# Editing a minibinder against a YybH family protein

The target, a YybH family protein from an unclassified Micromonospora: MTSAHLREPADDVEEVAALQQEWILGWDKRENETLRPFREVFDRYYDFDAPVILYDDFDPQRRVFRAVRDYAAAFWPGFAQLRSAAHAIETPPEVIVEGNLAATRMVFIAVLAQPDGTVVATRATNSQVWRRIDGMGWRIVRDHTSVDAITVDEAMAVFPAQG

The starting design, a 64-residue minibinder: MTRLERFQSRADRYKDKGDKEELMLFIIRVLSEMKDKEERKKYFNFAYDVMKERGYKLKYKKVE

Predicted complex (target, then binder):
């Protein structure tokens, strides 16, 4: 971004949309990859010292996490045990910006391979709220992810078509 | 060896194992590494034809 350009809502829309897409791809895992700590991968997307409201249907206990640290603790260990994880964006982010807040909606699919050879595929509707924080940029403060089971066959066509 | 030739070779190795899902995971992995959309479509559609030639029943279709 150039310092001479007046920041417009469209600039923020493009920035938040790119960040949300980068965020979901951060959940990719290649076979035999040793994952870095959650914070190392996602430090750019959260303020770890601020309260949040994060929910994901993938949690069988249906918990609402009010600290990023608790969200990471609930998901990252099990995620690290996966054989592989691949995500593809089916519907790119739709973003509304009002001042320092942005509301988003994206649809992505995930194909998760477990060590025992089981493959699970899901379609997720992912709605986030981002806040622009002085000195930090845009950070996720709320997340609601609804998850539907799909077949791997249903997920296949999204991968070549995305982007 | 091209990505297409590597897929063909892998599909040949998997014929005795009948492992449709392993081949689908391999396709997904390769597509995830490709930045170019037209290249992804070409690889996907080629891999589809290879899978059909091997007798796999596919519940998805080629892409435009």
């Amino acid at each position: 971004m150039t310092s001479a350009h007046l920041r417009e809502p469209a600039d923020d829309v493009e920035e938040v949309a790119a960040l949300q897409q980068e965020w979901i791809l951060g959940w990719d895992k290649r076979e035999n990859e040793t994952l870095r700590p959650f914070r190392e991968v996602f430090d750019r997307y959260y303020d770890f010292d601020a309260p949040v409201i994060l929910y994901d249907d993938f949690d069988p206990q249906r918990r609402v996490f009010r600290a990023v640290r608790d969200y990471a603790a609930a998901f990252w260990p099990g995620f690290a045990q996966l054989r592989s994880a691949a995500h593809a964006i089916e519907t790119p982010p739709e973003v509304i910006v009002e001042g320092n807040l942005a509301a988003t909606r994206m649809v992505f699919i995930a194909v998760l391979a477990q060590p025992d050879g089981t493959v699970v595929a899901t379609r997720a509707t992912n709605s986030q709220v981002w806040r622009r924080i002085d000195g930090m940029g845009w950070r996720i403060v709320r997340d609601h992810t609804s998850v539907d089971a799909i077949t791997v066959d249903e997920a296949m066509a999204v991968f070549p078509a995305q982007g | 060896m091209t990505r297409l030739e590597r897929f063909q070779s892998r599909a040949d190795r998997y014929k005795d194992k009948g492992d449709k899902e392993e081949l689908m995971l391999f396709i997904i992995r390769v597509l995830s590494e490709m930045k170019d959309k037209e290249e992804r479509k070409k690889y996907f559609n080629f891999a589809y034809d290879v899978m059909k030639e091997r007798g796999y029943k596919l519940k998805y279709k080629k892409v435009e």

The site centers on a largely hydrophobic helical stretch of the target, including V152, M156, F159 and P160, with acidic D153 among them. Nearby strands contribute V111, A113, V119 and basic R83. The binder lays its second helix across this surface, joined by its third helix and closing loop.

All structures and binding outcomes here are computed, and none has been measured. Each variant makes one edit to the template, meaning the best design so far.

## F44I

How does F44I compare with the starting design in affinity?

Prediction: It falls far short.

In the binder's third helix, F44 rests against target M156 and P160. With isoleucine, the complex has no reliably modelled arrangement. A shorter, branched side chain probably cannot replace the broad face that an aromatic ring offers to methionine and proline. F44 stays.

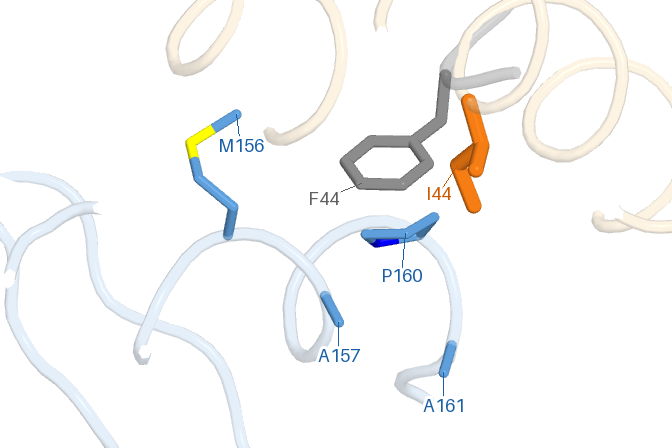
F44I overlaid on the template pose near target M156 and P160, with the old side chain gray, the new one orange and target residues blue. Throughout, dashed lines are the polar contacts of just the one model drawn; the discussion ignores those that don't recur across predictions.

## E33Y

True or false: E33Y favors binding relative to the template.

Prediction: False; it strongly disfavors binding.

Binder E33, on the second helix, only grazes target R30, yet the tyrosine variant cannot be placed with confidence. Losing the attraction between glutamate and arginine may be responsible, as may the bulk of the ring. The template is unchanged.

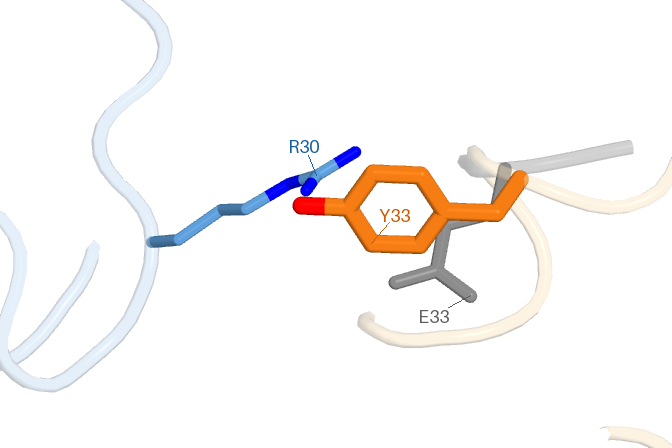
E33Y overlaid on the template pose beside target R30.

## M24Q

Is M24Q likely to hurt the interaction?

Prediction: No, it should help.

Binder M24, on the second helix, lies against target V152, D153 and M156. Glutamine keeps the packing with V152 and M156 and makes a hydrogen bond to D153. Its similar length and polar tip seem to suit a spot where hydrophobic surface meets an acid. M24Q joins the template.

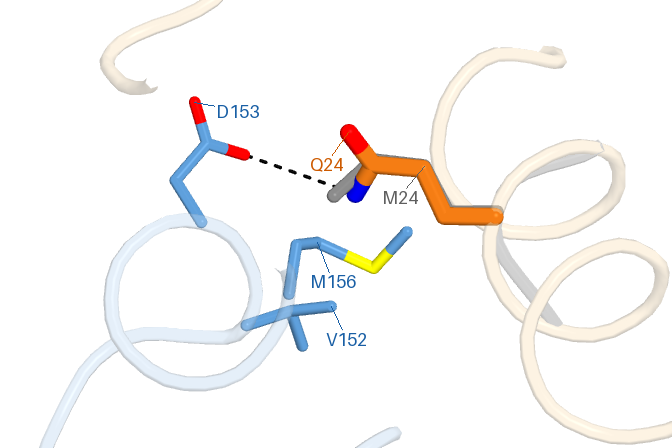
M24Q among target V152, D153 and M156.

## S32K

How does the S32K variant's affinity compare with the new template's?

Prediction: It is much weaker.

The binder's small S32, on the second helix, brushes target A86 and F159. Lysine leaves the binding arrangement uncertain, perhaps because a long, charged side chain is hard to fit beside these nonpolar residues. Serine stays.

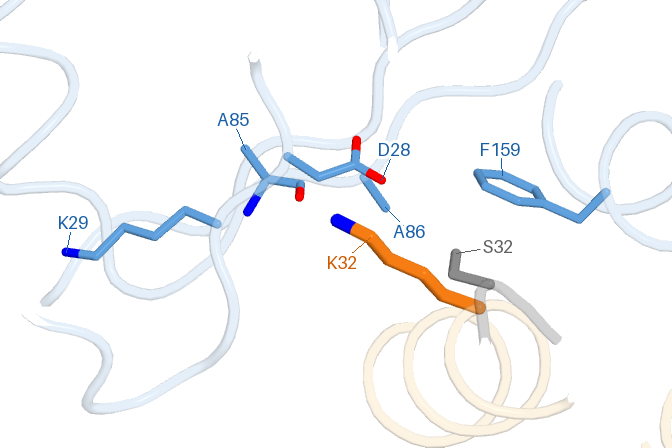
S32K overlaid on the template pose near target K29, A86 and F159.

## R29L

True or false: R29L improves binding over the template.

Prediction: False; it does far worse.

Binder R29 sits on the second helix without a consistent target contact, but the leucine variant has no dependable docking position. The contacts do not explain this loss, and the edit is dropped.

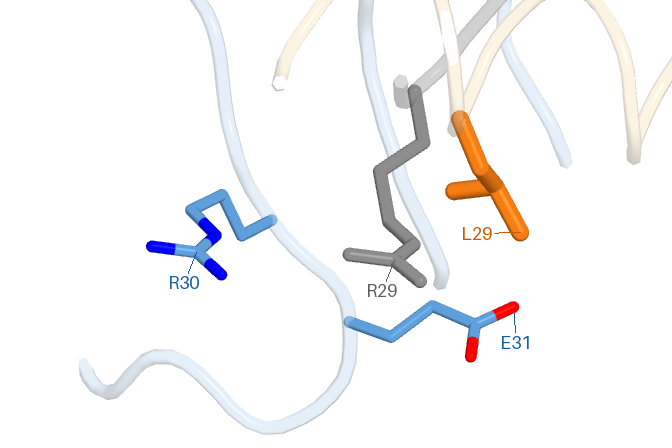
R29L overlaid on the template pose near target R30 and E31.

## L58I

Would L58I weaken the interaction?

Prediction: Yes, it likely would.

In the binder's closing loop, leucine and isoleucine both just reach target D153. Elsewhere, binder L31 loses its packing against target P160. Moving the side chain's branch closer to the backbone may shift how the binder sits. The template keeps L58.

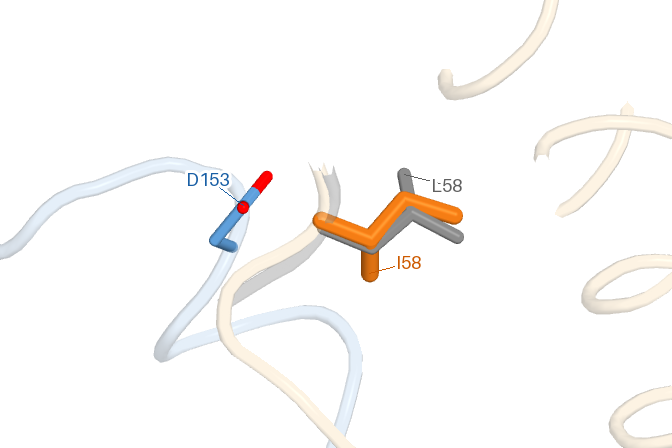
L58I beside target D153.

## R54K

How does R54K fare against the template in affinity?

Prediction: It outperforms the template.

Position 54 is on the binder's third helix, where neither arginine nor lysine holds a target contact. The positive charge is preserved, and the contacts offer no reason for the gain. R54K is carried forward with M24Q.

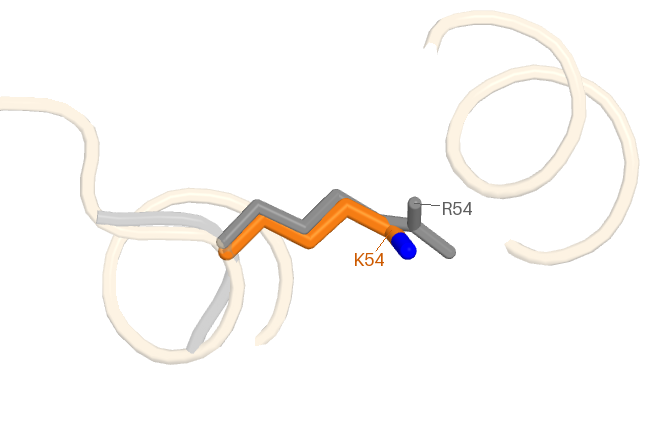
R54K, with no target residue close enough to draw.

## R29L with M24Q and R54K

True or false: R29L favors binding on this updated template.

Prediction: False; it is again strongly unfavorable.

Binder R29 now lies close to target R30, so removing one of the two positive charges might look helpful. Yet leucine again yields no trustworthy complex. Any relief from repulsion is apparently outweighed by something the contacts do not reveal. R29 stays.

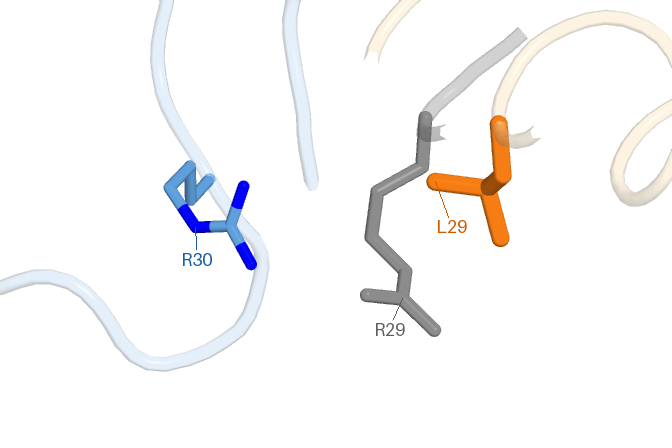
R29L overlaid on the updated template pose beside target R30.

## S32K with M24Q and R54K

Is S32K likely to hurt binding in this background?

Prediction: Yes, severely.

Binder S32 still makes only glancing contact with target A86 and F159, and lysine again leaves the binder's placement unresolved. R54K seems to do nothing to make room for it, and the edit is discarded.

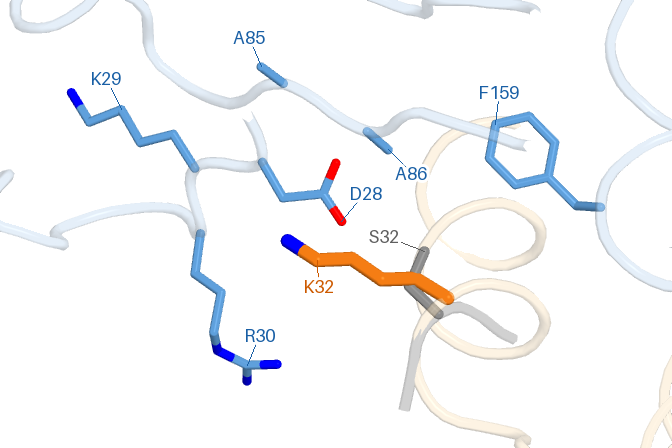
S32K overlaid on the updated template pose near target R30, A86 and F159.

## D19N

How does D19N compare with the template in affinity?

Prediction: It matches the template closely.

Binder D19 lies in the loop before the second helix. Neither it nor the similarly shaped asparagine engages the target consistently, so the negative charge appears dispensable. With no clear gain, the template keeps D19.

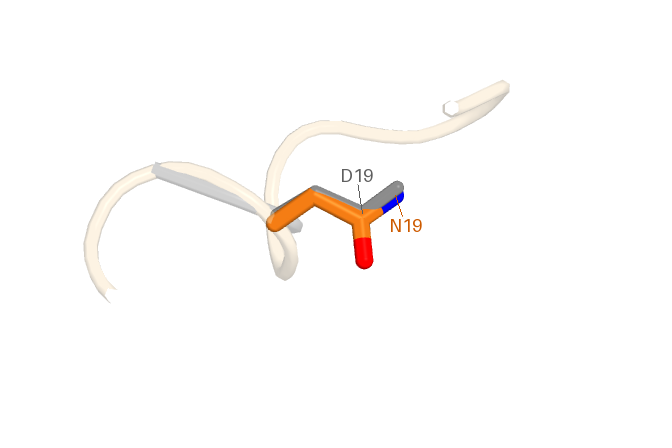
D19N, with no target residue near enough to show.

## L4F

True or false: L4F strengthens binding relative to the template.

Prediction: False; it weakens binding.

On the binder's first helix, neither residue has a lasting target contact. Binder S32 does gain packing against target F159, so the larger ring may subtly rearrange the binder, but the contacts leave the decline unexplained. L4 stays.

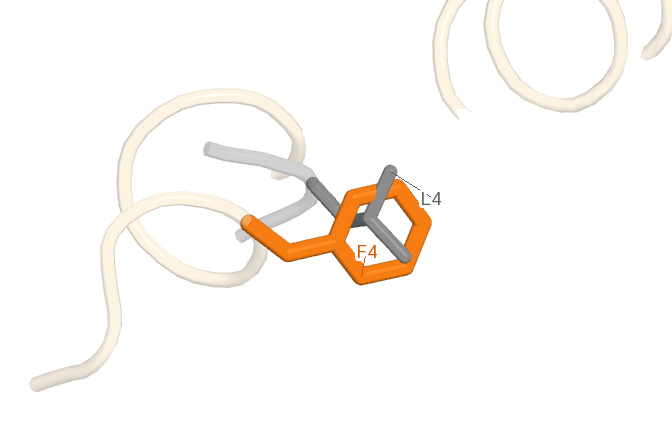
L4F, with the old binder laid onto the new pose and no target residue close enough to draw.

## E22D

Is E22D likely to harm the interaction?

Prediction: Yes, by a wide margin.

On the binder's second helix, E22 forms a salt bridge with target R83. Aspartate has the same charge but is one carbon shorter, and the variant finds no convincing fit. Reach probably matters along with charge, and E22 is retained.

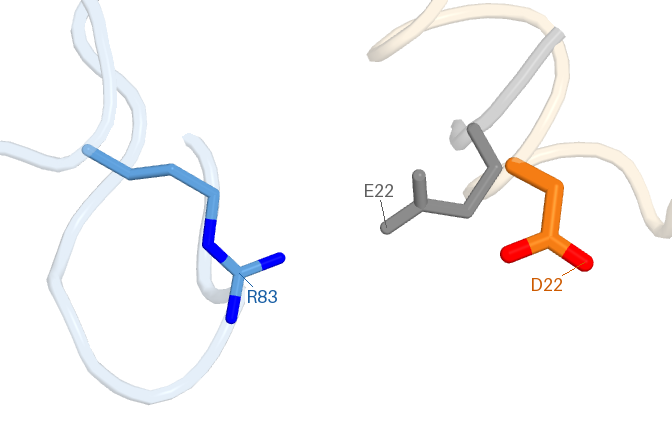
E22D beside target R83.

## S32D

Where does S32D stand against the template in affinity?

Prediction: It falls far behind.

Like lysine, aspartate leaves the complex in doubt when it replaces the binder serine beside target A86 and F159. Since both charges fare badly, the likely problem is added size or the cost of burying any charge there. S32 stays.

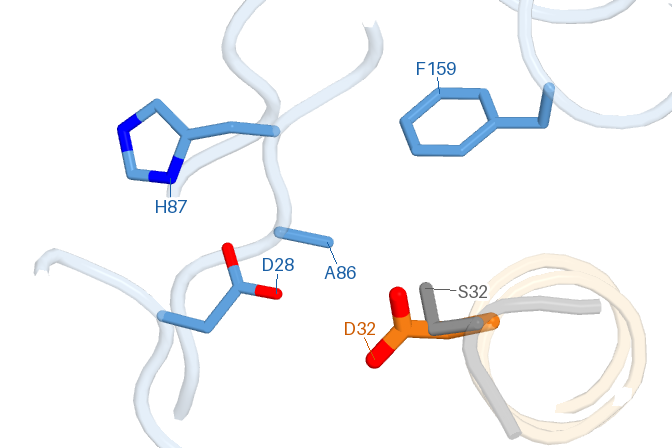
S32D overlaid on the template pose near target D28, A86 and F159.

## L31V

True or false: L31V favors binding over the template.

Prediction: False; binding is about the same.

On the binder's second helix, valine meets target F159 and P160 as leucine does, suggesting that a smaller hydrophobic residue suffices. Binder R40 loses its hydrogen bond to the target F159 backbone and its packing against Q162, with little net effect. The edit is not adopted.

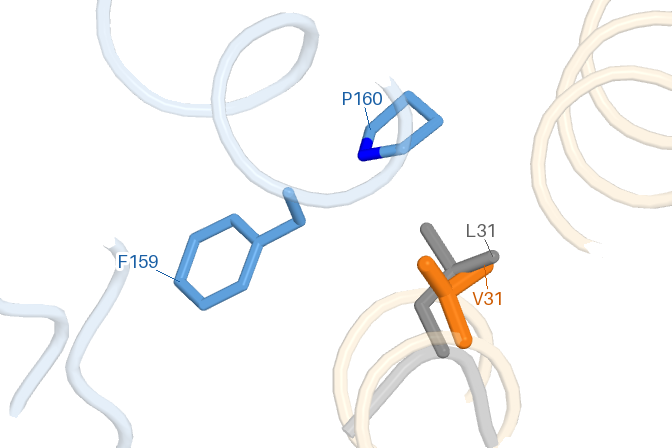
L31V beside target F159 and P160.

## L25A

Would L25A hurt the interaction?

Prediction: Yes, it likely hurts a great deal.

From the binder's second helix, L25 spans target A113 and V119, whereas alanine reaches only V119. Binder L31 also loses contact with target P160, and binder F44 with target A157.

Meanwhile, binder E21 gains packing against target V152, and binder R10 forms a salt bridge with target E31 while approaching the like-charged R83. The binder seems to shift, with new contacts that cannot make up for the lost hydrophobic bulk. L25 stays.

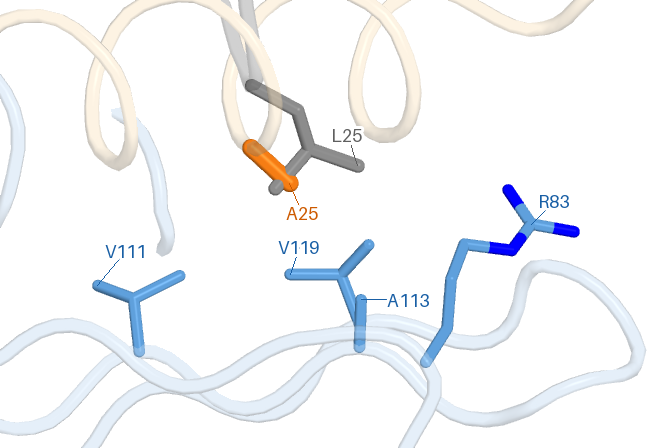
L25A among target R83, V111, A113 and V119.

## E21M

How does the E21M variant's affinity compare with the template's?

Prediction: It is far lower.

Binder E21, early in the second helix, leans on target V119. Methionine looks like a natural partner for valine, yet no well-defined complex emerges. That contact alone does not explain the result, though glutamate's charge may help stabilize the start of the helix. E21 stays.

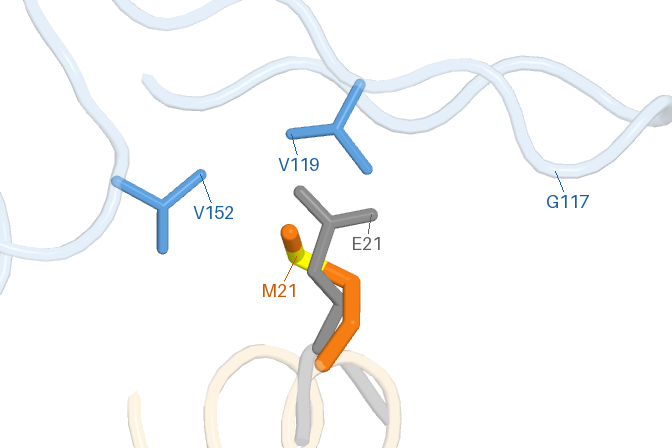
E21M overlaid on the template pose near target G117, V119 and V152.

## The final design

The best design carries M24Q and R54K: MTRLERFQSRADRYKDKGDKEELQLFIIRVLSEMKDKEERKKYFNFAYDVMKEKGYKLKYKKVE

It is predicted to bind far better than the starting design, and its interface is modelled with confidence.

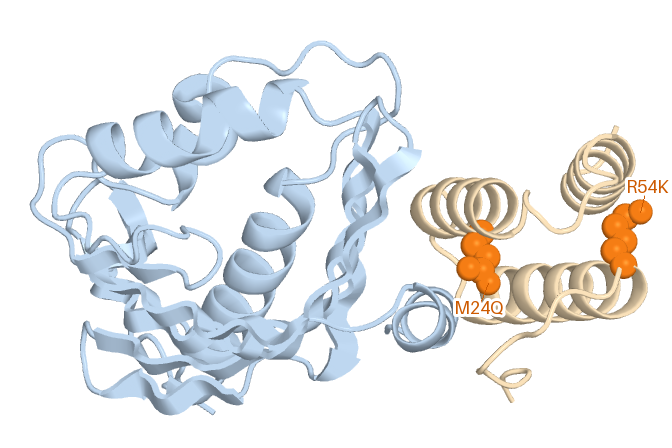
The final complex, with the target pale blue, the binder pale orange and the M24Q and R54K side chains as orange spheres.

## What this target wants

The predictions favor a hydrophobic center: binder L25 against target A113 and V119, and aromatic F44 against target M156, A157 and P160. Binder I27, I28 and Y60 also cover target M156, though no edit tests them. Binder position 31 accepts leucine or valine.

Around that center, they favor polar side chains with enough reach. Binder Q24 hydrogen bonds to target D153, which binder K20 and the K59 backbone also engage. Binder E22 and E33 form salt bridges with target R83 and R30, respectively. Lysine is preferred to arginine at binder position 54, for no evident reason.

In the binder, the predictions argue against shrinking L25, F44 or E22, putting a larger, charged residue at S32, or trading the charges at E21, R29 and E33 for hydrophobic or aromatic groups. Even L4F and L58I, with little or no target contact, carry a predicted cost.